# Binding the helical face of an HPt domain

The surface this binder covers is mostly helical, with a stretch of hydrophobic side chains and small residues bordered by charged ones. It belongs to an HPt domain-containing protein from Candidatus Brocadiaceae, and the sequence may be just one domain of that protein.

Target sequence: MEDNMNFIDDVEIVKEFLVESNDHLDDVESKILELEKNSKDVDLVNAIFRPIHSIKGSVGFLGLKDIGKVSHELETLLDEARKFKIKITPEIIEVLYEGVDILKKTERNYSKQDR

Starting design, a 94-residue minibinder: SNFDEEFFFANFTYEDFEVILEEVADDLEEEIKEEPDEIYKELLEVVKFILKKIDKFSKRQLRKMILLIHMIAMSDDGRRKKYLKRLLKVVEEN

Computed backbone of the complex, before any changes:
Amino acid sequence: MEDNMNFIDDVEIVKEFLVESNDHLDDVESKILELEKNSKDVDLVNAIFRPIHSIKGSVGFLGLKDIGKVSHELETLLDEARKFKIKITPEIIEVLYEGVDILKKTERNYSKQDR
Amino acid sequence: SNFDEEFFFANFTYEDFEVILEEVADDLEEEIKEEPDEIYKELLEVVKFILKKIDKFSKRQLRKMILLIHMIAMSDDGRRKKYLKRLLKVVEEN
Repeated sequence: MEDNMNFIDDVEIVKEFLVESNDHLDDVESKILELEKNSKDVDLVNAIFRPIHSIKGSVGFLGLKDIGKVSHELETLLDEARKFKIKITPEIIEVLYEGVDILKKTERNYSKQDR
Repeated sequence: SNFDEEFFFANFTYEDFEVILEEVADDLEEEIKEEPDEIYKELLEVVKFILKKIDKFSKRQLRKMILLIHMIAMSDDGRRKKYLKRLLKVVEEN
């Protein structure tokens, strides 16, 4: 059974998560631009993969389904790239950048909806 | 309220939390094997402890702990220690 005081605390940690997630996505954008110049750098792919994987893992139980779908698609691409199943092409860079931009904007919108 | 529907899904079962935490443990084990990391090793031990005692935590505590776990996993910097301390405090409040 949900308690109003417990709900308020839960809202605050979700907002903190969204703010931290959004800050990490800023860093991810910078790494995607670097990956465009160094497309075979597996350490860079892993550095992009980790925050995306964590976002996907968290949003499922928070009910943020639109973020979940985008993060899952990005995670799949990144996982295949880090396992050398696909090559990082300019088209993949574009998808990664657009997907991360969608995540940032969507997370920012959720962090504003507490009113 | 509409806020409850957008941020917190109150209907997650203990089994749902178990699945999430088991996946986190598997991910951490794989990451530690590839690149040893003392914070990830400590985090893994905490996740295993939470799993073993999962029925001793409220669903609210589990949501908070899982979010902190993911915030640690996202970070490469000193914020991991801050989040780990907060996680341990929640675990110890039981």

All structures and outcomes here come from computer prediction, and real binding may differ. Every swap is made in the binder, and each mutant is compared with the parent sequence, meaning the best design so far.

## The N-terminal loop and the helix contacts

Binder Phe7 rests on target Tyr110, and binder Arg86 forms a salt bridge with target Glu16. If Phe7Gln and Arg86Tyr were made, would binding suffer? Yes, it is predicted to. Gln7 finds no lasting partner, Tyr86 only grazes target Met5, and binder Leu68 leaves target Ile13. Losing either the hydrophobic contact or the charge pair could be responsible.

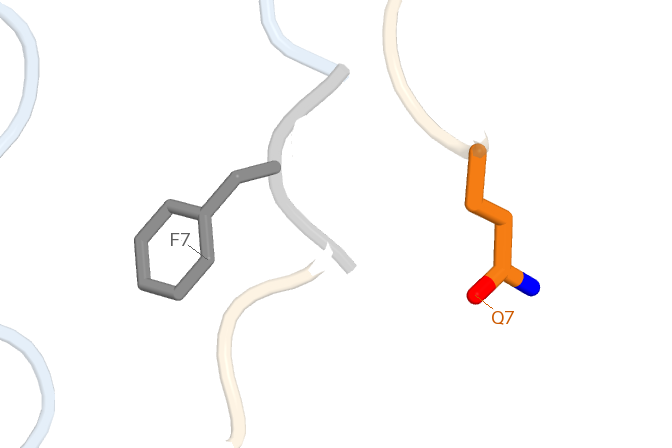
Phe7Gln with the old binder overlaid on the new pose, where no target residue is near enough to draw; close-ups show old side chains gray, new ones orange and target residues blue. The close-ups each come from a single predicted structure, whose polar contacts are dashed; only those that persist from model to model count as bonds in the text.

Binder Glu6 has no steady partner, Ile66 touches target Phe61, and Arg86 pairs with target Glu16. Would Glu6Lys, Ile66Leu and Arg86His make binding worse or better? Worse, by prediction. The mutant cannot be placed reliably on the target. Histidine is mostly uncharged and may not sustain the salt bridge, though the other swaps could matter too.

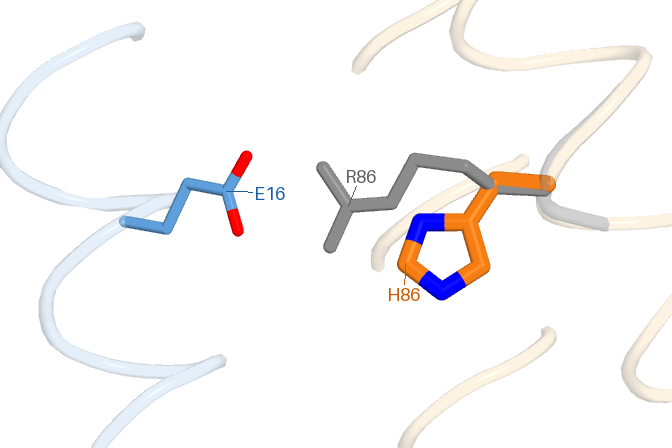
Arg86His overlaid on the parent's pose, beside target Glu16.

Binder Asp4 makes no stable contact, Lys64 lies against target Ile13, and Ala73 skims target Arg50 and Ser54. What do Asp4His, Lys64Phe and Ala73Arg mean for binding? A predicted reduction, with no dependable pose. One possibility is that arginine at 73 crowds the interface and repels target Arg50.

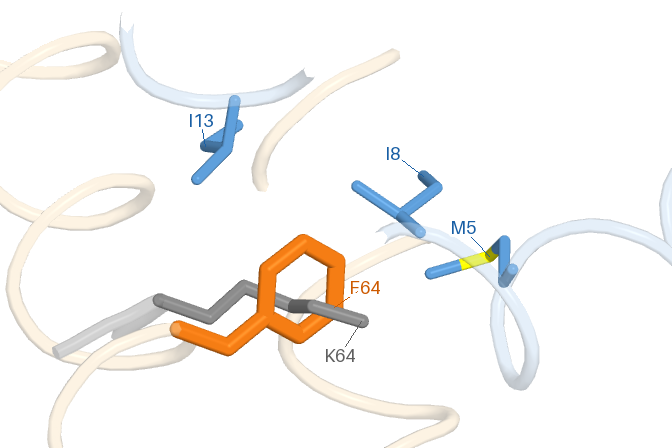
Lys64Phe with target Met5, Ile8 and Ile13.

Binder Phe3 touches target Val11 and Asp114, Asp4 has no regular partner, and Arg86 bridges to target Glu16. Would you expect Phe3Gly, Asp4Ser and Arg86Lys to loosen the hold? No, the modelled hold is about the same. Gly3 and Ser4 make no steady contacts, but Lys86 keeps the bridge and binder Lys82 joins it. Binder Phe8 leaves target Val14 and gains a backbone hydrogen bond with target Gly63. Positive charge seems to be what counts at 86.

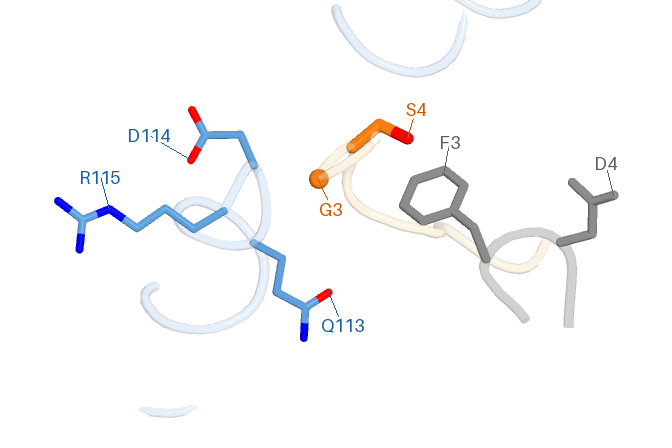
Phe3Gly and Asp4Ser near target Gln113, Asp114 and Arg115, with the old binder overlaid on the new pose.

Binder Ile20 meets target Phe61, while Met71 lies across target Glu16, Phe17 and Glu20. Up, down or flat: where do Ile20Val and Met71His take binding? Down, in the model, and the pose becomes uncertain. Valine has less reach, and a rigid, polar histidine may fit poorly where flexible methionine lay.

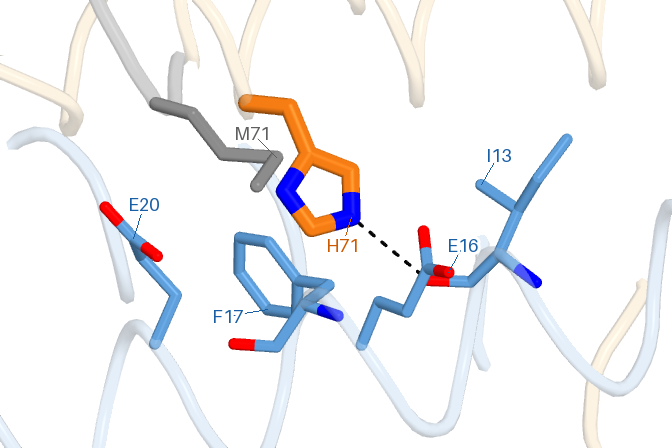
Met71His with target Ile13, Glu16, Phe17 and Glu20.

Binder Phe7 leans on target Tyr110, and Asp76 just brushes target Arg50. Is the mutant with Phe7Leu and Asp76Asn predicted to bind more strongly? No, it appears comparable. Leu7 settles against target Leu64, while Asn76 has no steady partner. Position 7 apparently needs no aromatic ring to find a hydrophobic contact.

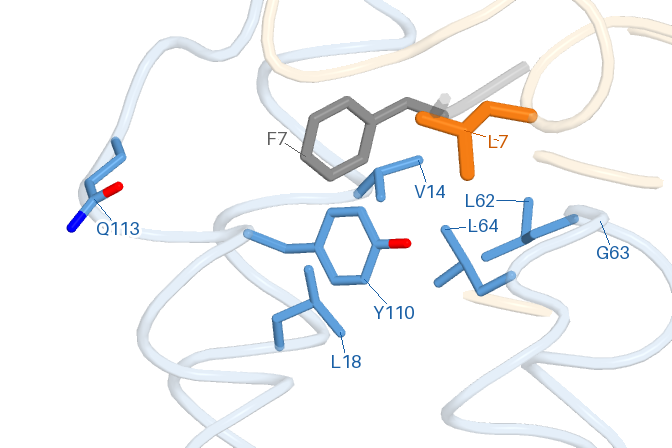
Phe7Leu among target residues including Val14, Leu62, Leu64 and Tyr110.

## Helix 3 and the loop beside it

Binder Leu67 nestles among target Ile13, Val14, Phe17, Phe61 and Leu62, and Ala73 skims target Arg50 and Ser54. Would binding suffer with Leu67Tyr and Ala73Gln? Yes, the predicted loss is large, and no reliable pose emerges. Tyrosine is probably too bulky and polar for this hydrophobic pocket, although glutamine at 73 may share the blame.

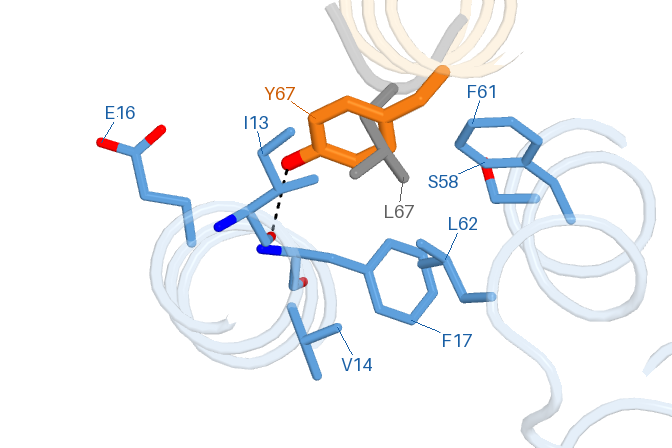
Leu67Tyr with target residues including Ile13, Val14, Phe17, Phe61 and Leu62.

Binder Phe3 contacts target Val11 and Asp114, and Arg60, in helix 3, contacts target Asn6 and Asp10. Would Phe3Val and Arg60Ser make this a worse binder or a better one? Better, according to the prediction. Val3 moves to target Gln113, and Ser60 retains only target Asn6. These contacts do not readily explain the gain. Both swaps enter the parent sequence.

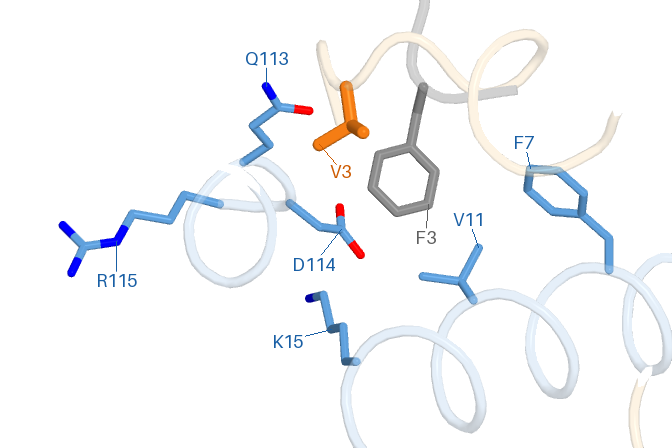
Phe3Val with target residues including Val11, Gln113 and Asp114.

Binder Ala10 grazes target Phe61. Binder His70 sits over target Ser54, Gly57 and Ser58, hydrogen bonding to the last. What is the consequence of Ala10Leu and His70Phe? Enhanced binding is predicted. Leu10 reaches target Phe7 and Asp10. Phe70 covers target Phe17, Gly57, Ser58 and Phe61, with a backbone hydrogen bond involving target Ser54. Nearby, binder Phe9 gains a backbone hydrogen bond with target Phe61. The added hydrophobic packing plausibly outweighs the lost histidine bond, and both swaps are kept.

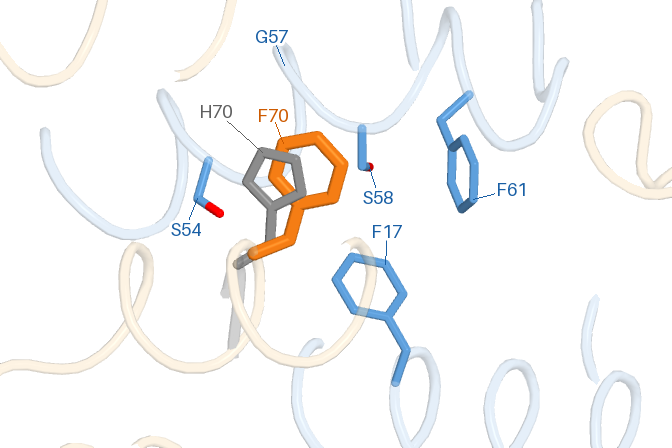
His70Phe with target Phe17, Ser54, Gly57, Ser58 and Phe61.

In the new parent, binder Asp4 hardly meets target Phe7, binder Phe7 rests on target Val14, and Tyr83 hydrogen bonds to target Glu20. Would you expect Asp4Phe, Phe7Leu and Tyr83Lys to loosen the hold? No, they tighten it in the model. Phe4 lies against target Val11, Val14 and Lys15, Leu7 touches target Val14 and Leu62, and Lys83 forms a salt bridge with target Glu20. Since Phe7Leu appeared in a neutral mutant earlier, the new ring and charge pair are likelier contributors. All three swaps carry forward.

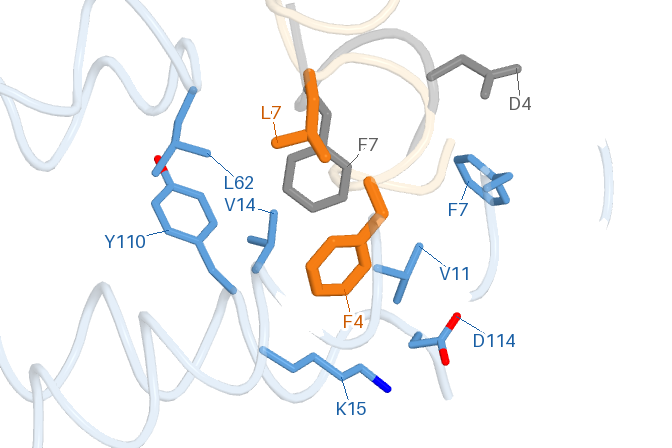
Asp4Phe and Phe7Leu near target Val11, Val14, Lys15 and Leu62, with the old binder overlaid on the new pose.

## Around target Phe61 and Arg50

Binder Phe8 covers target Leu62 and Gly63, sharing a backbone hydrogen bond with Leu62. Binder Phe17 touches target Phe61, and Asp37 pairs with target Arg50. Is binding up, down or flat with Phe8Leu, Phe17Leu and Asp37Ala? Down, as computed. Leu8 keeps the backbone bond but packs only against target Gly63, Leu17 scarcely reaches target Phe61, and the salt bridge disappears. Each swap gives something up, so the cost may be shared.

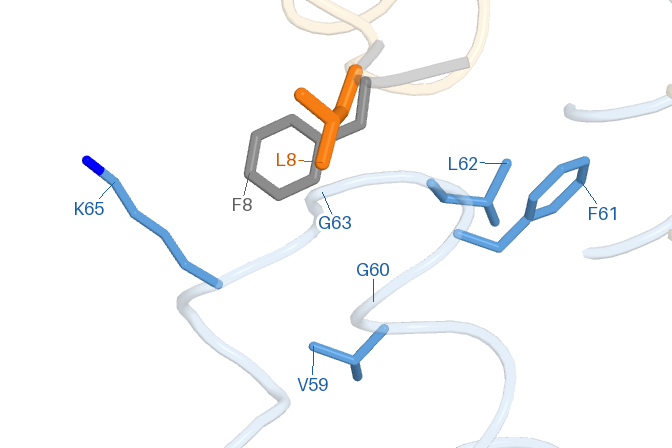
Phe8Leu with target residues including Phe61, Leu62 and Gly63.

Binder Asp27 hydrogen bonds to target His53, Ser75 touches target His24, and Asp76 now bridges to target Arg50. Is the mutant with Asp27Met, Ser75Thr and Asp76Gly predicted to bind more strongly? No, it appears to bind far more weakly. Met27 and Thr75 make only glancing contacts, and Gly76 has no steady partner. Lost polar pairing is a likely cause. Asp76 was replaceable earlier, but it had no salt bridge then.

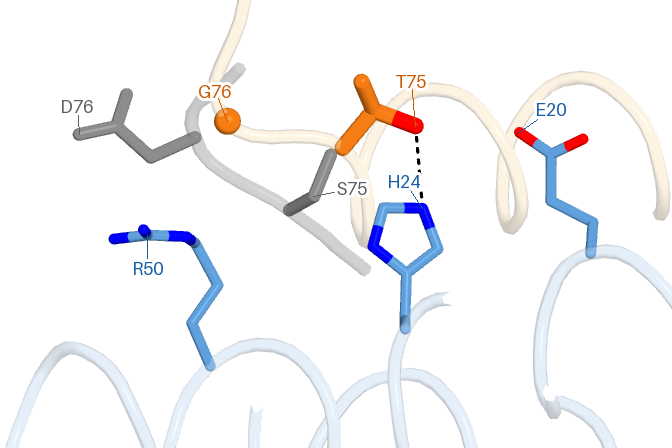
Ser75Thr and Asp76Gly with target Glu20, His24 and Arg50.

## The N-terminal loop and the rim

Binder Phe4 lies on target Val11, Val14 and Lys15, while Glu34 brushes target Arg82 and Lys83. Would Phe4Trp and Glu34Asp hurt binding? No, it is predicted to hold about steady. Trp4 adds target Phe7, Tyr110 and Gln113, hydrogen bonding to the Gln113 backbone, while Asp34 has no lasting contact. Either ring seems to fit, and extra contacts need not bring a gain. The parent stays unchanged.

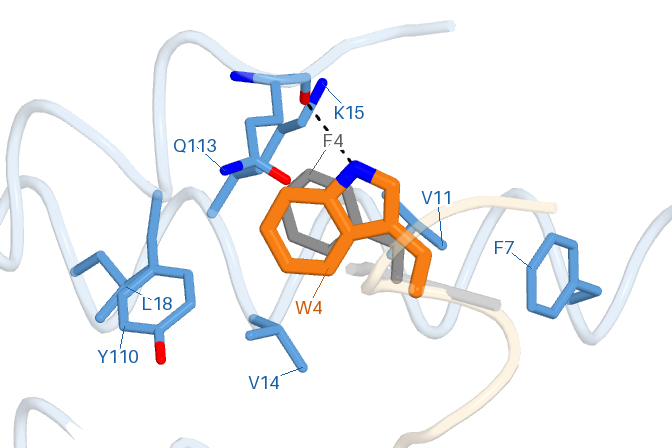
Phe4Trp with target residues including Val11, Val14, Tyr110 and Gln113.

Binder Phe8 holds target Leu62 and Gly63, while Arg63 touches target Phe61 and pairs with target Asp10. Would Phe8Asn and Arg63Phe make binding worse or better? Much worse, by prediction. Asn8 disengages, and neighboring binder Phe9 loses target Val14 and Phe61, backbone bond included. Phe63 packs against target Asp10, Val14, Phe61 and Leu62 but cannot form a salt bridge. It may displace the loop, or the loop may need Phe8 as an anchor.

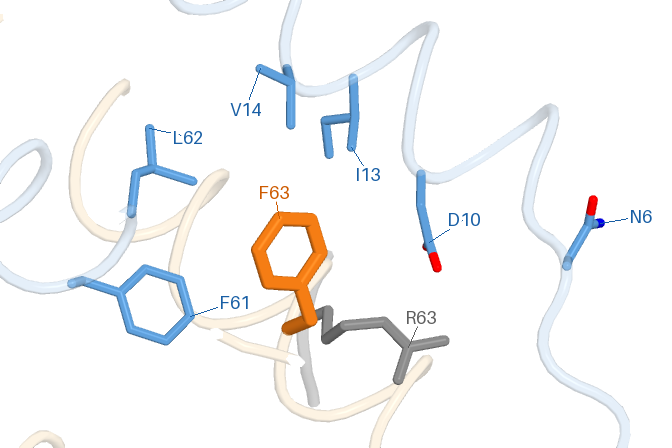
Arg63Phe with target residues including Asp10, Val14, Phe61 and Leu62.

Binder Val3 touches target Tyr110 and Gln113, with a backbone hydrogen bond to the latter, and Ala73 skims target Arg50 and Ser54. What do Val3Leu and Ala73Leu do to binding? They greatly reduce it in the model. Leu3 keeps only its packing against target Gln113, Leu73 gains nothing, and binder Leu7, Leu10 and Glu31 each lose a contact. Every mutant enlarging Ala73 has fared worse, hinting at limited room, though that swap never came alone.

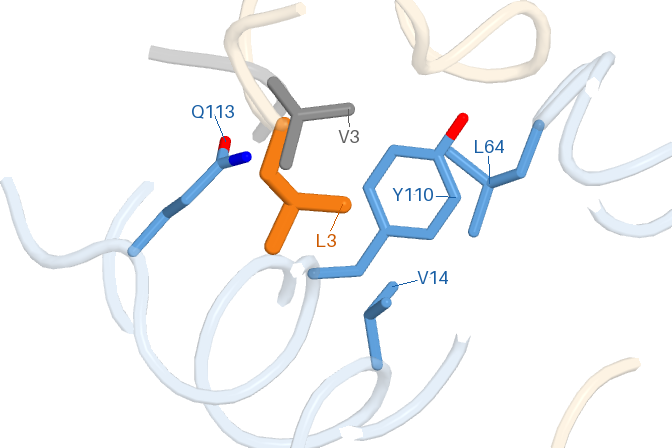
Val3Leu with target Val14, Leu64, Tyr110 and Gln113.

Binder Phe9 contacts target Asp10, Val14, Phe61 and Leu62, Ser60 grazes target Asn6, and Arg86 pairs with target Glu16. Would you expect Phe9Thr, Ser60Thr and Arg86Trp to loosen the hold? Yes, the predicted hold is far looser, with no trustworthy pose. Removing both a well-packed ring and a charge pair probably explains it.

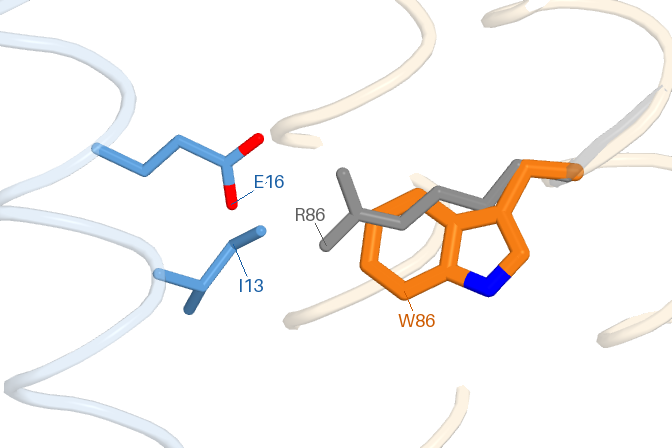
Arg86Trp overlaid on the parent's pose, near target Ile13 and Glu16.

## What this target wants

The best design combines Phe3Val, Asp4Phe, Phe7Leu, Ala10Leu, Arg60Ser, His70Phe and Tyr83Lys. It has a confidently modelled interface and is predicted to bind far better than the starting design.

Final sequence: SNVFEELFFLNFTYEDFEVILEEVADDLEEEIKEEPDEIYKELLEVVKFILKKIDKFSKSQLRKMILLIFMIAMSDDGRRKKKLKRLLKVVEEN

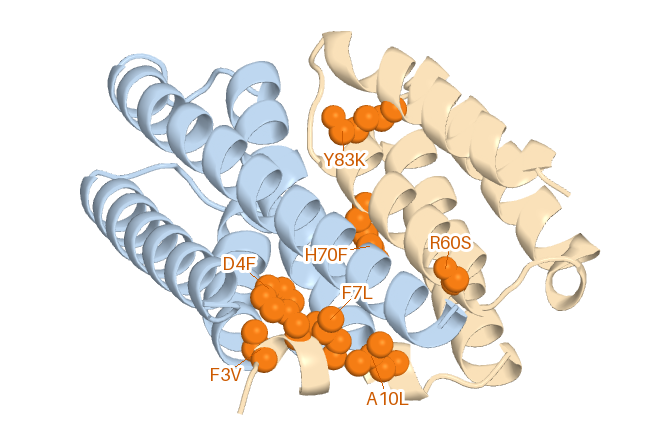
The final complex, with the target pale blue, the binder pale orange and side chains changed from the start as orange spheres.

Because swaps came in groups, the preferences at single positions are inferences. The predictions favor a hydrophobic center, with binder Leu67, Phe70, Met71 and Met74 around target Phe17, and binder Phe17, Ile20 and Ile66 against target Phe61. In the binder's N-terminal loop they favor valine at 3, an aromatic ring at 4, leucine at 7 and 10, and phenylalanine at 8 and 9, where backbone hydrogen bonds join the packing.

Around that center, they favor complementary charges: positive side chains at binder 63, 83 and 86 for target Asp10, Glu20 and Glu16, and acidic ones at binder 37 and 76 for target Arg50, plus binder Asp27 for target His53. On the binder, they argue against enlarging Leu67 or Ala73, putting polar residues at 7, 8 or 9, and giving up the positive charge at 86.